# A nanobody on the helices of cyclin A

The surface covered by this nanobody was mostly helical: a hydrophobic patch around a tryptophan, bordered by acidic side chains and a polar loop. It belonged to the Cyclin N-terminal domain of G2/mitotic-specific cyclin-A from *Drosophila melanogaster*.

Target: DILEYFRESEKKHRPKPLYMRRQKDISHNMRSILIDWLVEVSEEYKLDTETLYLSVFYLDRFLSQMAVVRSKLQLVGTAAMYIAAKYEEIYPPEVGEFVFLTDDSYTKAQVLRMEQVILKILSFDLC

Starting nanobody: EVQLVESGGGLVQPGGSLTLSCAASGFIFSLHRMAWYRQAPGKKRELVAGVSLKGRTNYMDSVKGRFTISRDNAKNSVYLQMNSLRAEDTAVYYCAALGLLSNLAKYWGQGTLVTVSS

A model of the two together, with the target as the first chain:
């Protein structure tokens, strides 16, 4: 079970991460719901398992640095997977595909802006 | 075009059973949480049961143990098995597709009437 792998991976990489301590509007359960969604997206688009793992890694790194309101949590997950797909997939889905997957909850511009925010946070954190 | 089409409603005596079905099209069914709501005359529409992407379920207190929600992603369908029906279960039942992290329905069906009467 891929969900069980993510829970075990969290334990292996570090003690119970405190990435949720900055979060006042979202909960562990909401993160679990988002991850379930990312798994289903990866299955629908037959994305590489590495793309899924990177998506969750980027999501969790972002959540450790930035407070997120619940209305934007899926946007963060979507943009994280878009970034991961561009690095790991031979034929990554275009940003319009990701907008479609959110049922148009966000615009292409919103996904692209969130991508830039995530990349800046990841660059700072990794430097 | 998004469609949610309910079926299986009807007249049933107290203590009886009905199975409601909802067929979905026009969106990626596997990516949505699904739910059944109901609305009795003069009452607010209320959440009856929900099912997550991976099949985890939740129920309103008054139907726990009597109703079972399920989904079949291969058939793009969600079901509500209603047992031990009571007069207070009389309502129009609506299938709904929910936003991922919201209690607000994005899509609604037209509803199917369930009448529980002797």

Every structure and verdict here came from computation, not measurement. Each candidate was built on, and compared with, the best design so far, called the template. Mutations always refer to the nanobody, whose binding loops are CDR1, CDR2 and CDR3, and numbering is sequential along each chain.

## The patch around target Trp37

Together, p.Ser30Asn, p.Leu31Ala, p.Leu100Val and p.Lys106Arg left the nanobody a much weaker predicted binder. Its Leu31 and Leu100 had both rested against target Trp37, so shortening them may have removed important hydrophobic packing. The candidate could not be placed reliably, leaving its new contacts unknown.

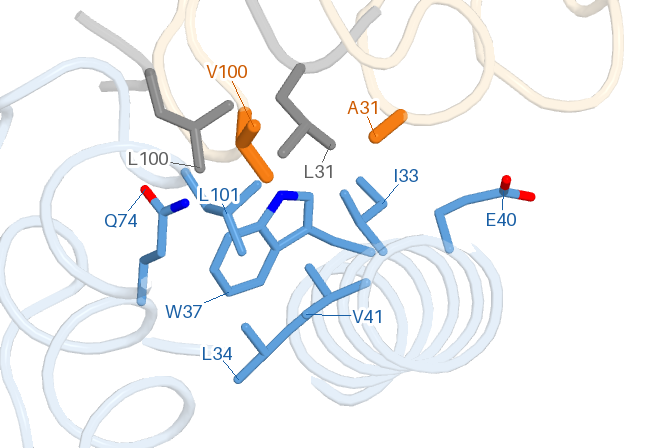
The p.Leu100Val and p.Leu31Ala sites, with old side chains gray, new ones orange, and target residues including Trp37 and Val41 blue. In every panel, a dashed line is a polar contact in that particular model; only those that persist from model to model count as bonds in the text.

Through p.Ile28Met and p.Leu53Lys, predicted affinity fell sharply. Binder Ile28 had touched target Glu44 and Phe100, while binder Leu53 had leaned on target Trp37. No dependable pose emerged, but a charged lysine was plausibly a poor substitute for that leucine.

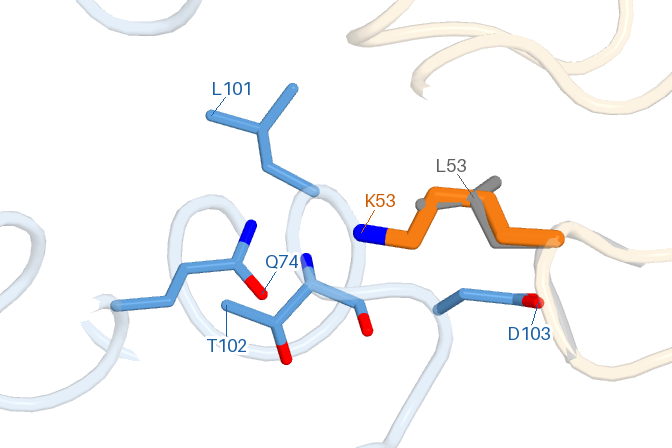
The p.Leu53Lys site with target Gln74, Leu101 and Asp103, the old binder overlaid on the new pose.

Given p.Ile28Arg, p.Ser30Lys, p.Leu53Met and p.Leu100Trp, affinity was expected to decrease. Binder Leu100 had nestled among target Ile33, Leu34, Trp37 and Gln74. Tryptophan may have been too bulky there, although the uncertain pose and accompanying mutations left the cause open.

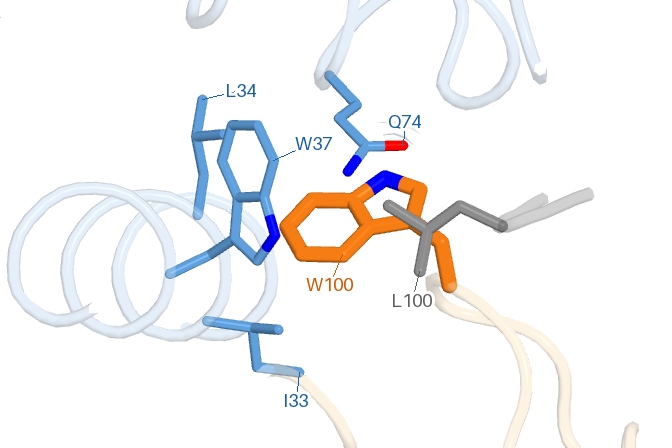
The p.Leu100Trp site with target Ile33, Leu34, Trp37 and Gln74.

With p.Leu31Tyr and p.Arg56Asn, the modelled binder appeared to hold far less tightly. Its Leu31 had fitted against target Trp37, Glu40 and Val41, and its Arg56 had formed a salt bridge with target Asp36. Crowding or the lost charge could have been responsible, but no trustworthy pose settled the question.

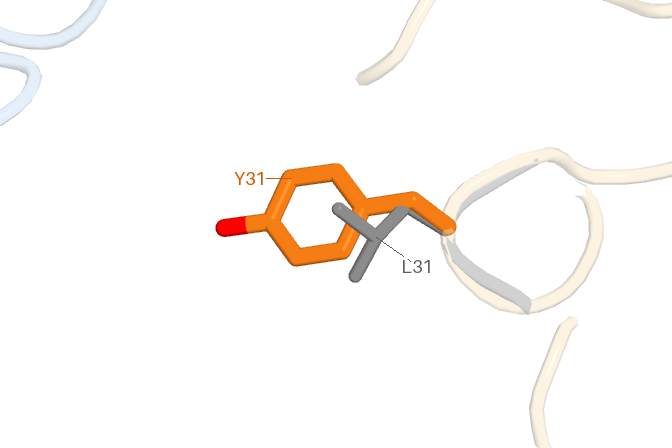
The p.Leu31Tyr site, with the old binder overlaid on the new pose.

## The acidic border and the patch beside it

The pair p.Ser30His and p.Lys106Tyr was computed to be unfavorable for binding. Binder His30 kept a hydrogen bond to target Glu44 and added one to target Glu40. The tyrosine still touched target Asp103 but could not reproduce lysine's salt bridge, a loss that may have outweighed the gain.

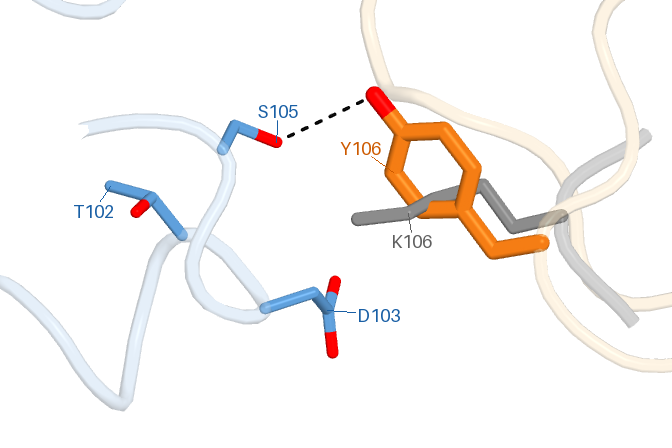
The p.Lys106Tyr site with target Thr102, Asp103 and Ser105.

Next came p.His32Tyr, p.Arg56Gly, p.Leu100Phe and p.Lys106Thr: by prediction, about on par with the template. The phenylalanine kept leucine's packing partners. Salt bridges to target Asp36, Glu40 and Asp103 disappeared, suggesting that they were dispensable in this combination. The template stayed unchanged.

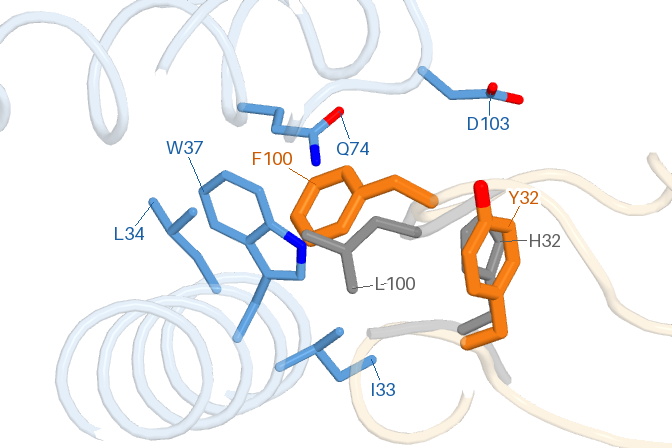
The p.Leu100Phe and p.His32Tyr sites with target Ile33, Trp37 and Asp103.

Introducing p.Phe27Asn and p.Lys54His left a roughly equal predicted binder, which was not kept. Binder His54 traded a salt bridge with target Glu40 for hydrogen bonds to target Arg7 and Asp36, perhaps an even exchange. Binder Asn27 only grazed the surface.

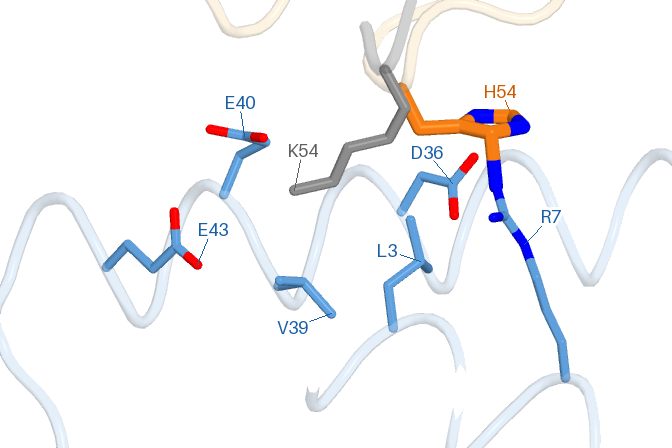
The p.Lys54His site with target Leu3, Arg7, Asp36 and Glu40.

The binder was then modified through p.Ser30Arg and p.Leu101Phe, and its predicted affinity rose greatly. Where serine had hydrogen-bonded to target Glu44, the long, positive arginine formed salt bridges with target Glu40, Glu43 and Glu44. The phenylalanine retained leucine's contacts with target Met30, Ile33 and Leu73 and also reached target Leu34 and Gln74. Charge pairing and fuller packing may both have helped, and this candidate became the template.

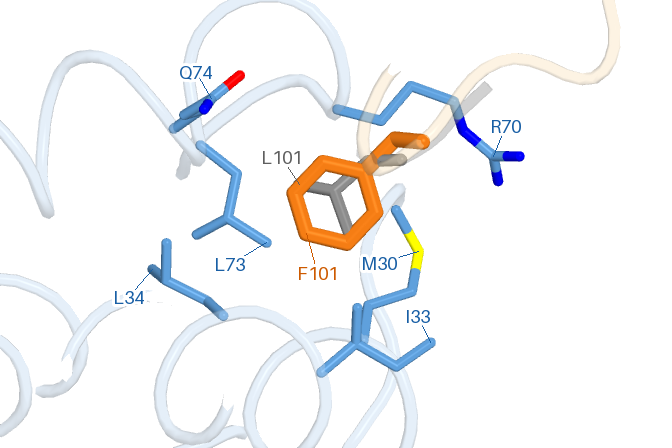
The p.Leu101Phe site with target Met30, Ile33, Leu34, Leu73 and Gln74.

In the case of p.Leu31Met, p.Lys54Arg, p.Phe101Arg and p.Tyr107His, affinity was expected to drop steeply. Binder Phe101 had occupied largely nonpolar surroundings, where burying arginine's charge would probably be costly. The candidate had no reliable pose against which to check that idea.

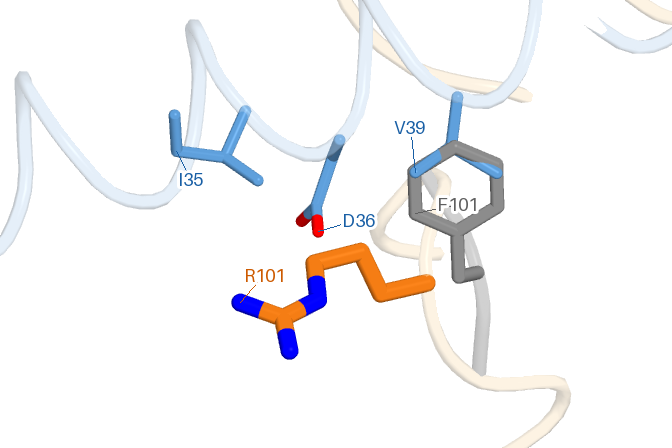
The p.Phe101Arg site with target Ile35, Asp36 and Val39, the old binder overlaid on the new pose.

## Between target Asp103 and the helices

With p.His32Lys and p.Leu100Phe, the modelled binder appeared to bind less tightly. Its Lys32 turned a hydrogen bond with target Asp103 into a salt bridge, and its Phe100 kept leucine's partners. However, neighboring binder Phe101 lost touch with target Leu34, so the adjacent rings may have competed for room.

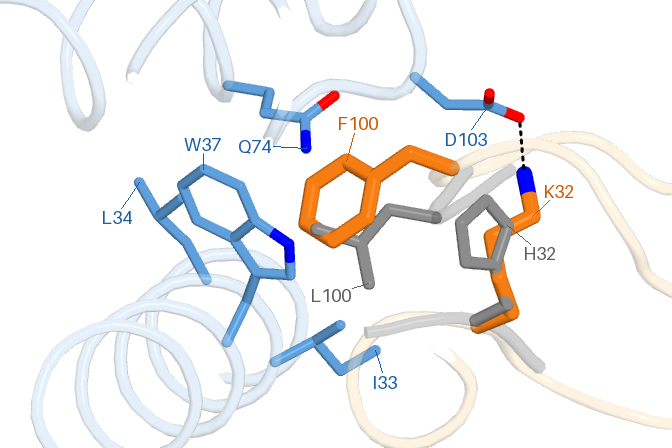
The p.Leu100Phe and p.His32Lys sites with target Leu34, Trp37 and Asp103.

The set p.His32Tyr, p.Lys54Arg, p.Asn103Asp and p.Leu104Glu was predicted to be about neutral for binding. Binder Tyr32 preserved the hydrogen bond to target Asp103, binder Arg54 paired with target Asp1 and Asp36, and the new acidic residues made no lasting target contact. The extra salt bridges brought no evident benefit, and the template stood.

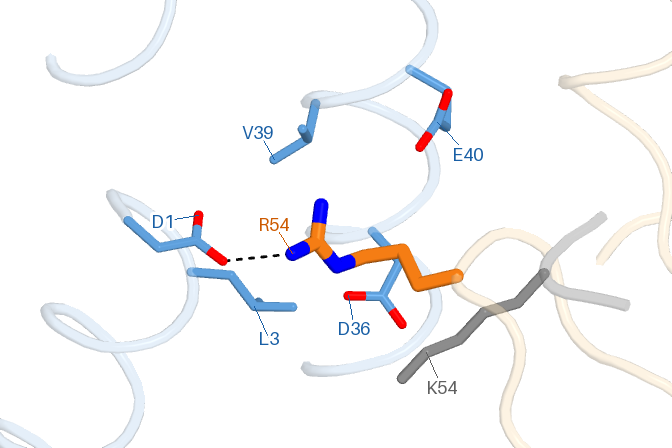
The p.Lys54Arg site with target Asp1, Leu3 and Asp36.

Then came p.Arg30Asn, p.His32Asn, p.Leu100His and p.Lys106Tyr: by prediction, a far poorer binder than the template. These removed positive charges facing the target's glutamates and Asp103, and put a polar ring where leucine had met target Trp37. Any of them could have hurt, and the new pose was too uncertain to tell.

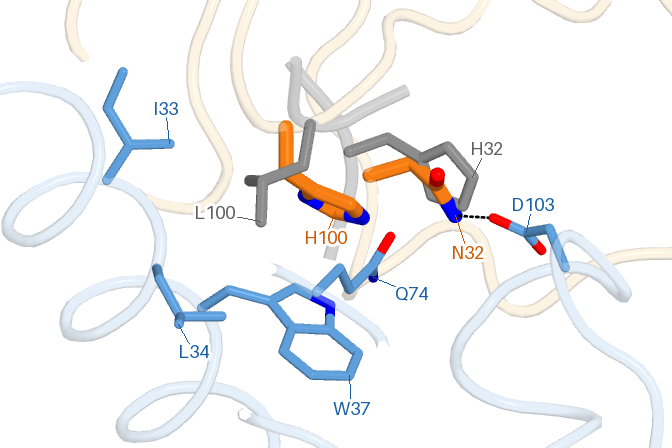
The p.Leu100His and p.His32Asn sites with target Ile33, Trp37 and Asp103.

The mutations p.Arg30Asn and p.Leu31Thr left a much weaker predicted binder. Asparagine merely brushed target Glu40, giving up arginine's salt bridges. Threonine still met target Trp37 and Glu40 but no longer reached target Val41 or Leu101. This stretch of CDR1 seemed important, though the effects of charge and packing could not be separated.

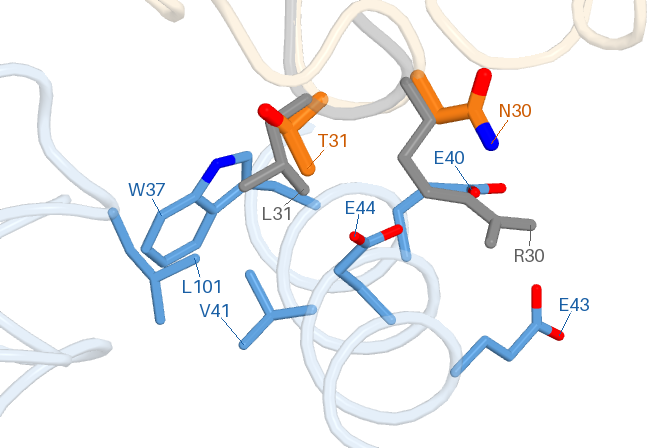
The p.Leu31Thr and p.Arg30Asn sites with target Trp37, Glu40, Val41 and Glu44.

## The flanks of the binding loops

Through p.Gly99Pro and p.Asn103Asp, predicted affinity rose, and both were carried forward. Neither position made steady contact with the target before or after, so direct contacts did not explain the gain. Proline restricts the backbone and may have steadied CDR3, but it was never tested alone.

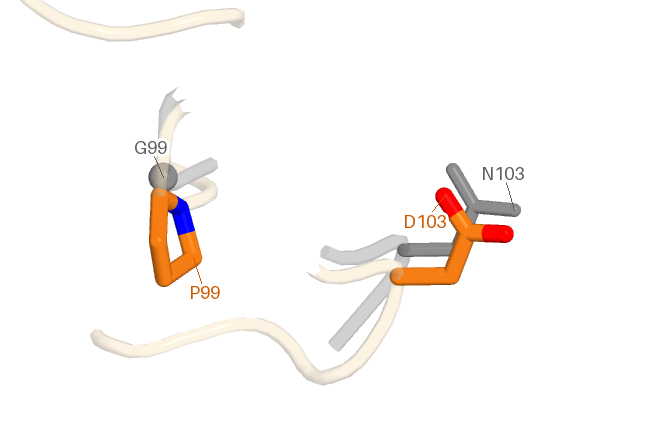
The p.Gly99Pro and p.Asn103Asp sites in the binder.

Given p.His32Leu, p.Ser52Ile, p.Arg56Tyr and p.Leu104Glu, affinity was expected to increase. Binder positions 52 and 56 had lacked steady target contacts in the template. Now both packed against target Ile33, and the tyrosine also hydrogen-bonded to target Asp36. Binder Leu32 touched target Asp103 without histidine's hydrogen bond, while binder Glu104 had no stable partner on the target. Broader CDR2 packing plausibly outweighed the salt bridges lost elsewhere, and this candidate became the template.

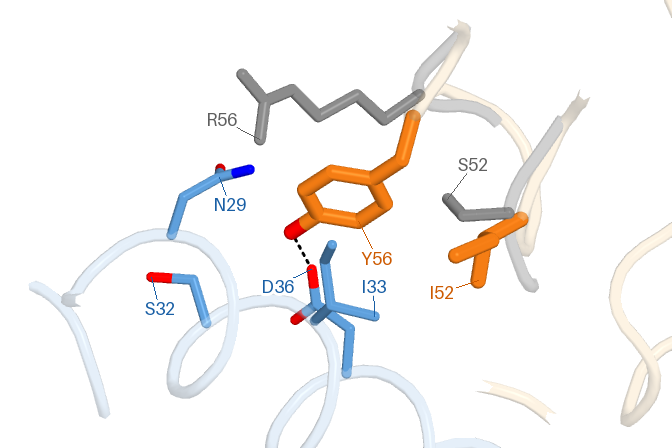
The p.Arg56Tyr and p.Ser52Ile sites with target Ile33 and Asp36, the old binder overlaid on the new pose.

With p.Phe27His and p.Lys106Ser, the modelled binder appeared to grip less tightly. Histidine gained packing against target Phe100, Leu101 and Asp103. However, serine gave up lysine's salt bridge and backbone hydrogen bond to target Asp103, and binder Tyr107 lost its hydrogen bond there too. Those losses may have mattered more.

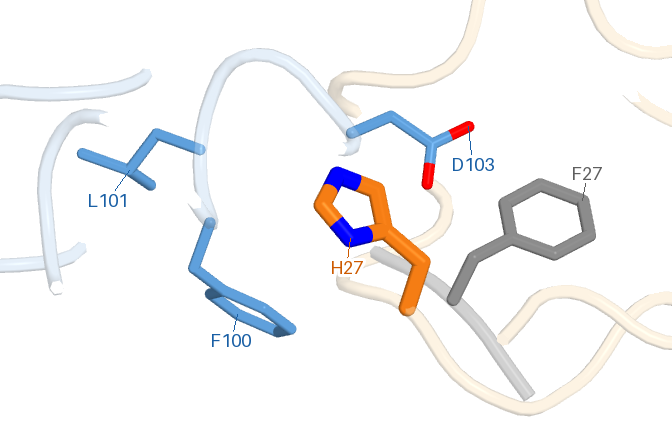
The p.Phe27His site with target Phe100, Leu101 and Asp103.

Combining p.Ile52Gly, p.Lys54Arg, p.Phe101Leu and p.Glu104Asp was computed to be roughly neutral, so the template remained. Glycine surrendered the contact with target Ile33, and leucine fell short of target Leu34 and Gln74. New salt bridges from binder Arg54 to target Glu40 and Glu43 possibly compensated.

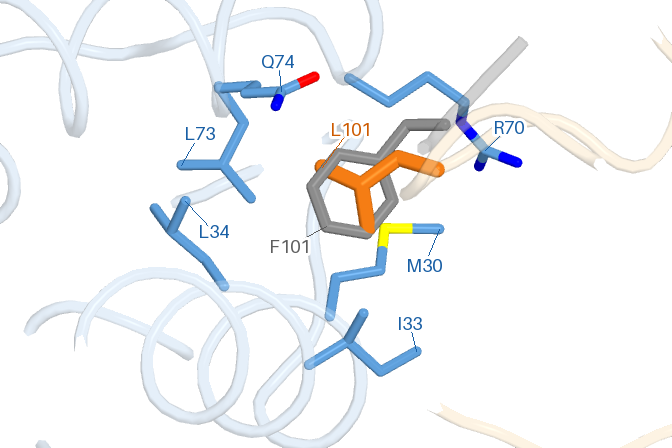
The p.Phe101Leu site with target Met30, Ile33, Leu34, Leu73 and Gln74.

Another candidate carried p.Leu32His and p.Tyr56Asp: predicted to be about level with the template, and not adopted. Histidine restored a hydrogen bond to target Asp103, while aspartate lost tyrosine's contacts with target Ile33 and Asp36. The effects may have cancelled, or each may have been small.

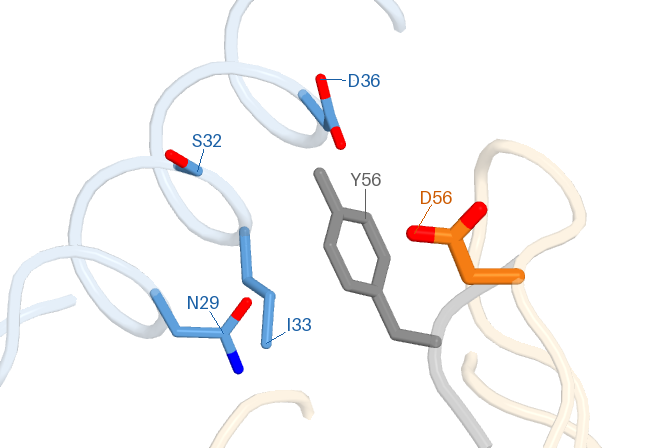
The p.Tyr56Asp site with target Asn29, Ser32, Ile33 and Asp36.

## The interface as a whole

The best design carried p.Ser30Arg, p.His32Leu, p.Ser52Ile, p.Arg56Tyr, p.Gly99Pro, p.Leu101Phe, p.Asn103Asp and p.Leu104Glu. It had a confidently modelled interface and was predicted to bind far better than the starting nanobody.

Best design: EVQLVESGGGLVQPGGSLTLSCAASGFIFRLLRMAWYRQAPGKKRELVAGVILKGYTNYMDSVKGRFTISRDNAKNSVYLQMNSLRAEDTAVYYCAALPLFSDEAKYWGQGTLVTVSS

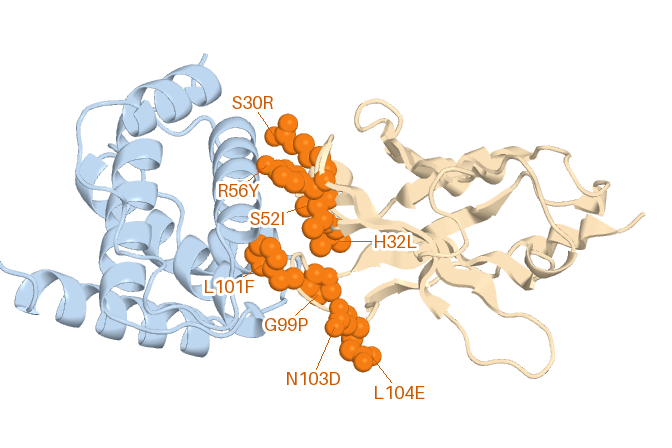
The whole complex, with the target pale blue, the binder pale orange and side chains changed from the start as orange spheres.

The predictions favored a hydrophobic center: binder leucines at 31, 53 and 100 against target Trp37, with binder Phe101 reaching toward target Met30 and Leu73. Leucine also served at 101 in some combinations. Around that center, they favored positive charge facing acids, with binder Arg30 at target Glu40 and Glu44 and, less consistently, binder Lys106 at target Asp103.

Binder Ile52 and Tyr56 over target Ile33, and binder Pro99 with Asp103 in CDR3, accompanied further gains, though always in groups. Binder positions 32, 54 and 56 tolerated varied side chains.

The predictions argued against replacing binder Leu31, shrinking Leu100 or swapping it for tryptophan, and putting polar or charged residues in the hydrophobic center. They also discouraged phenylalanines at both binder positions 100 and 101. Extra salt bridges did not reliably improve a candidate, and the favored designs kept their packing around target Trp37.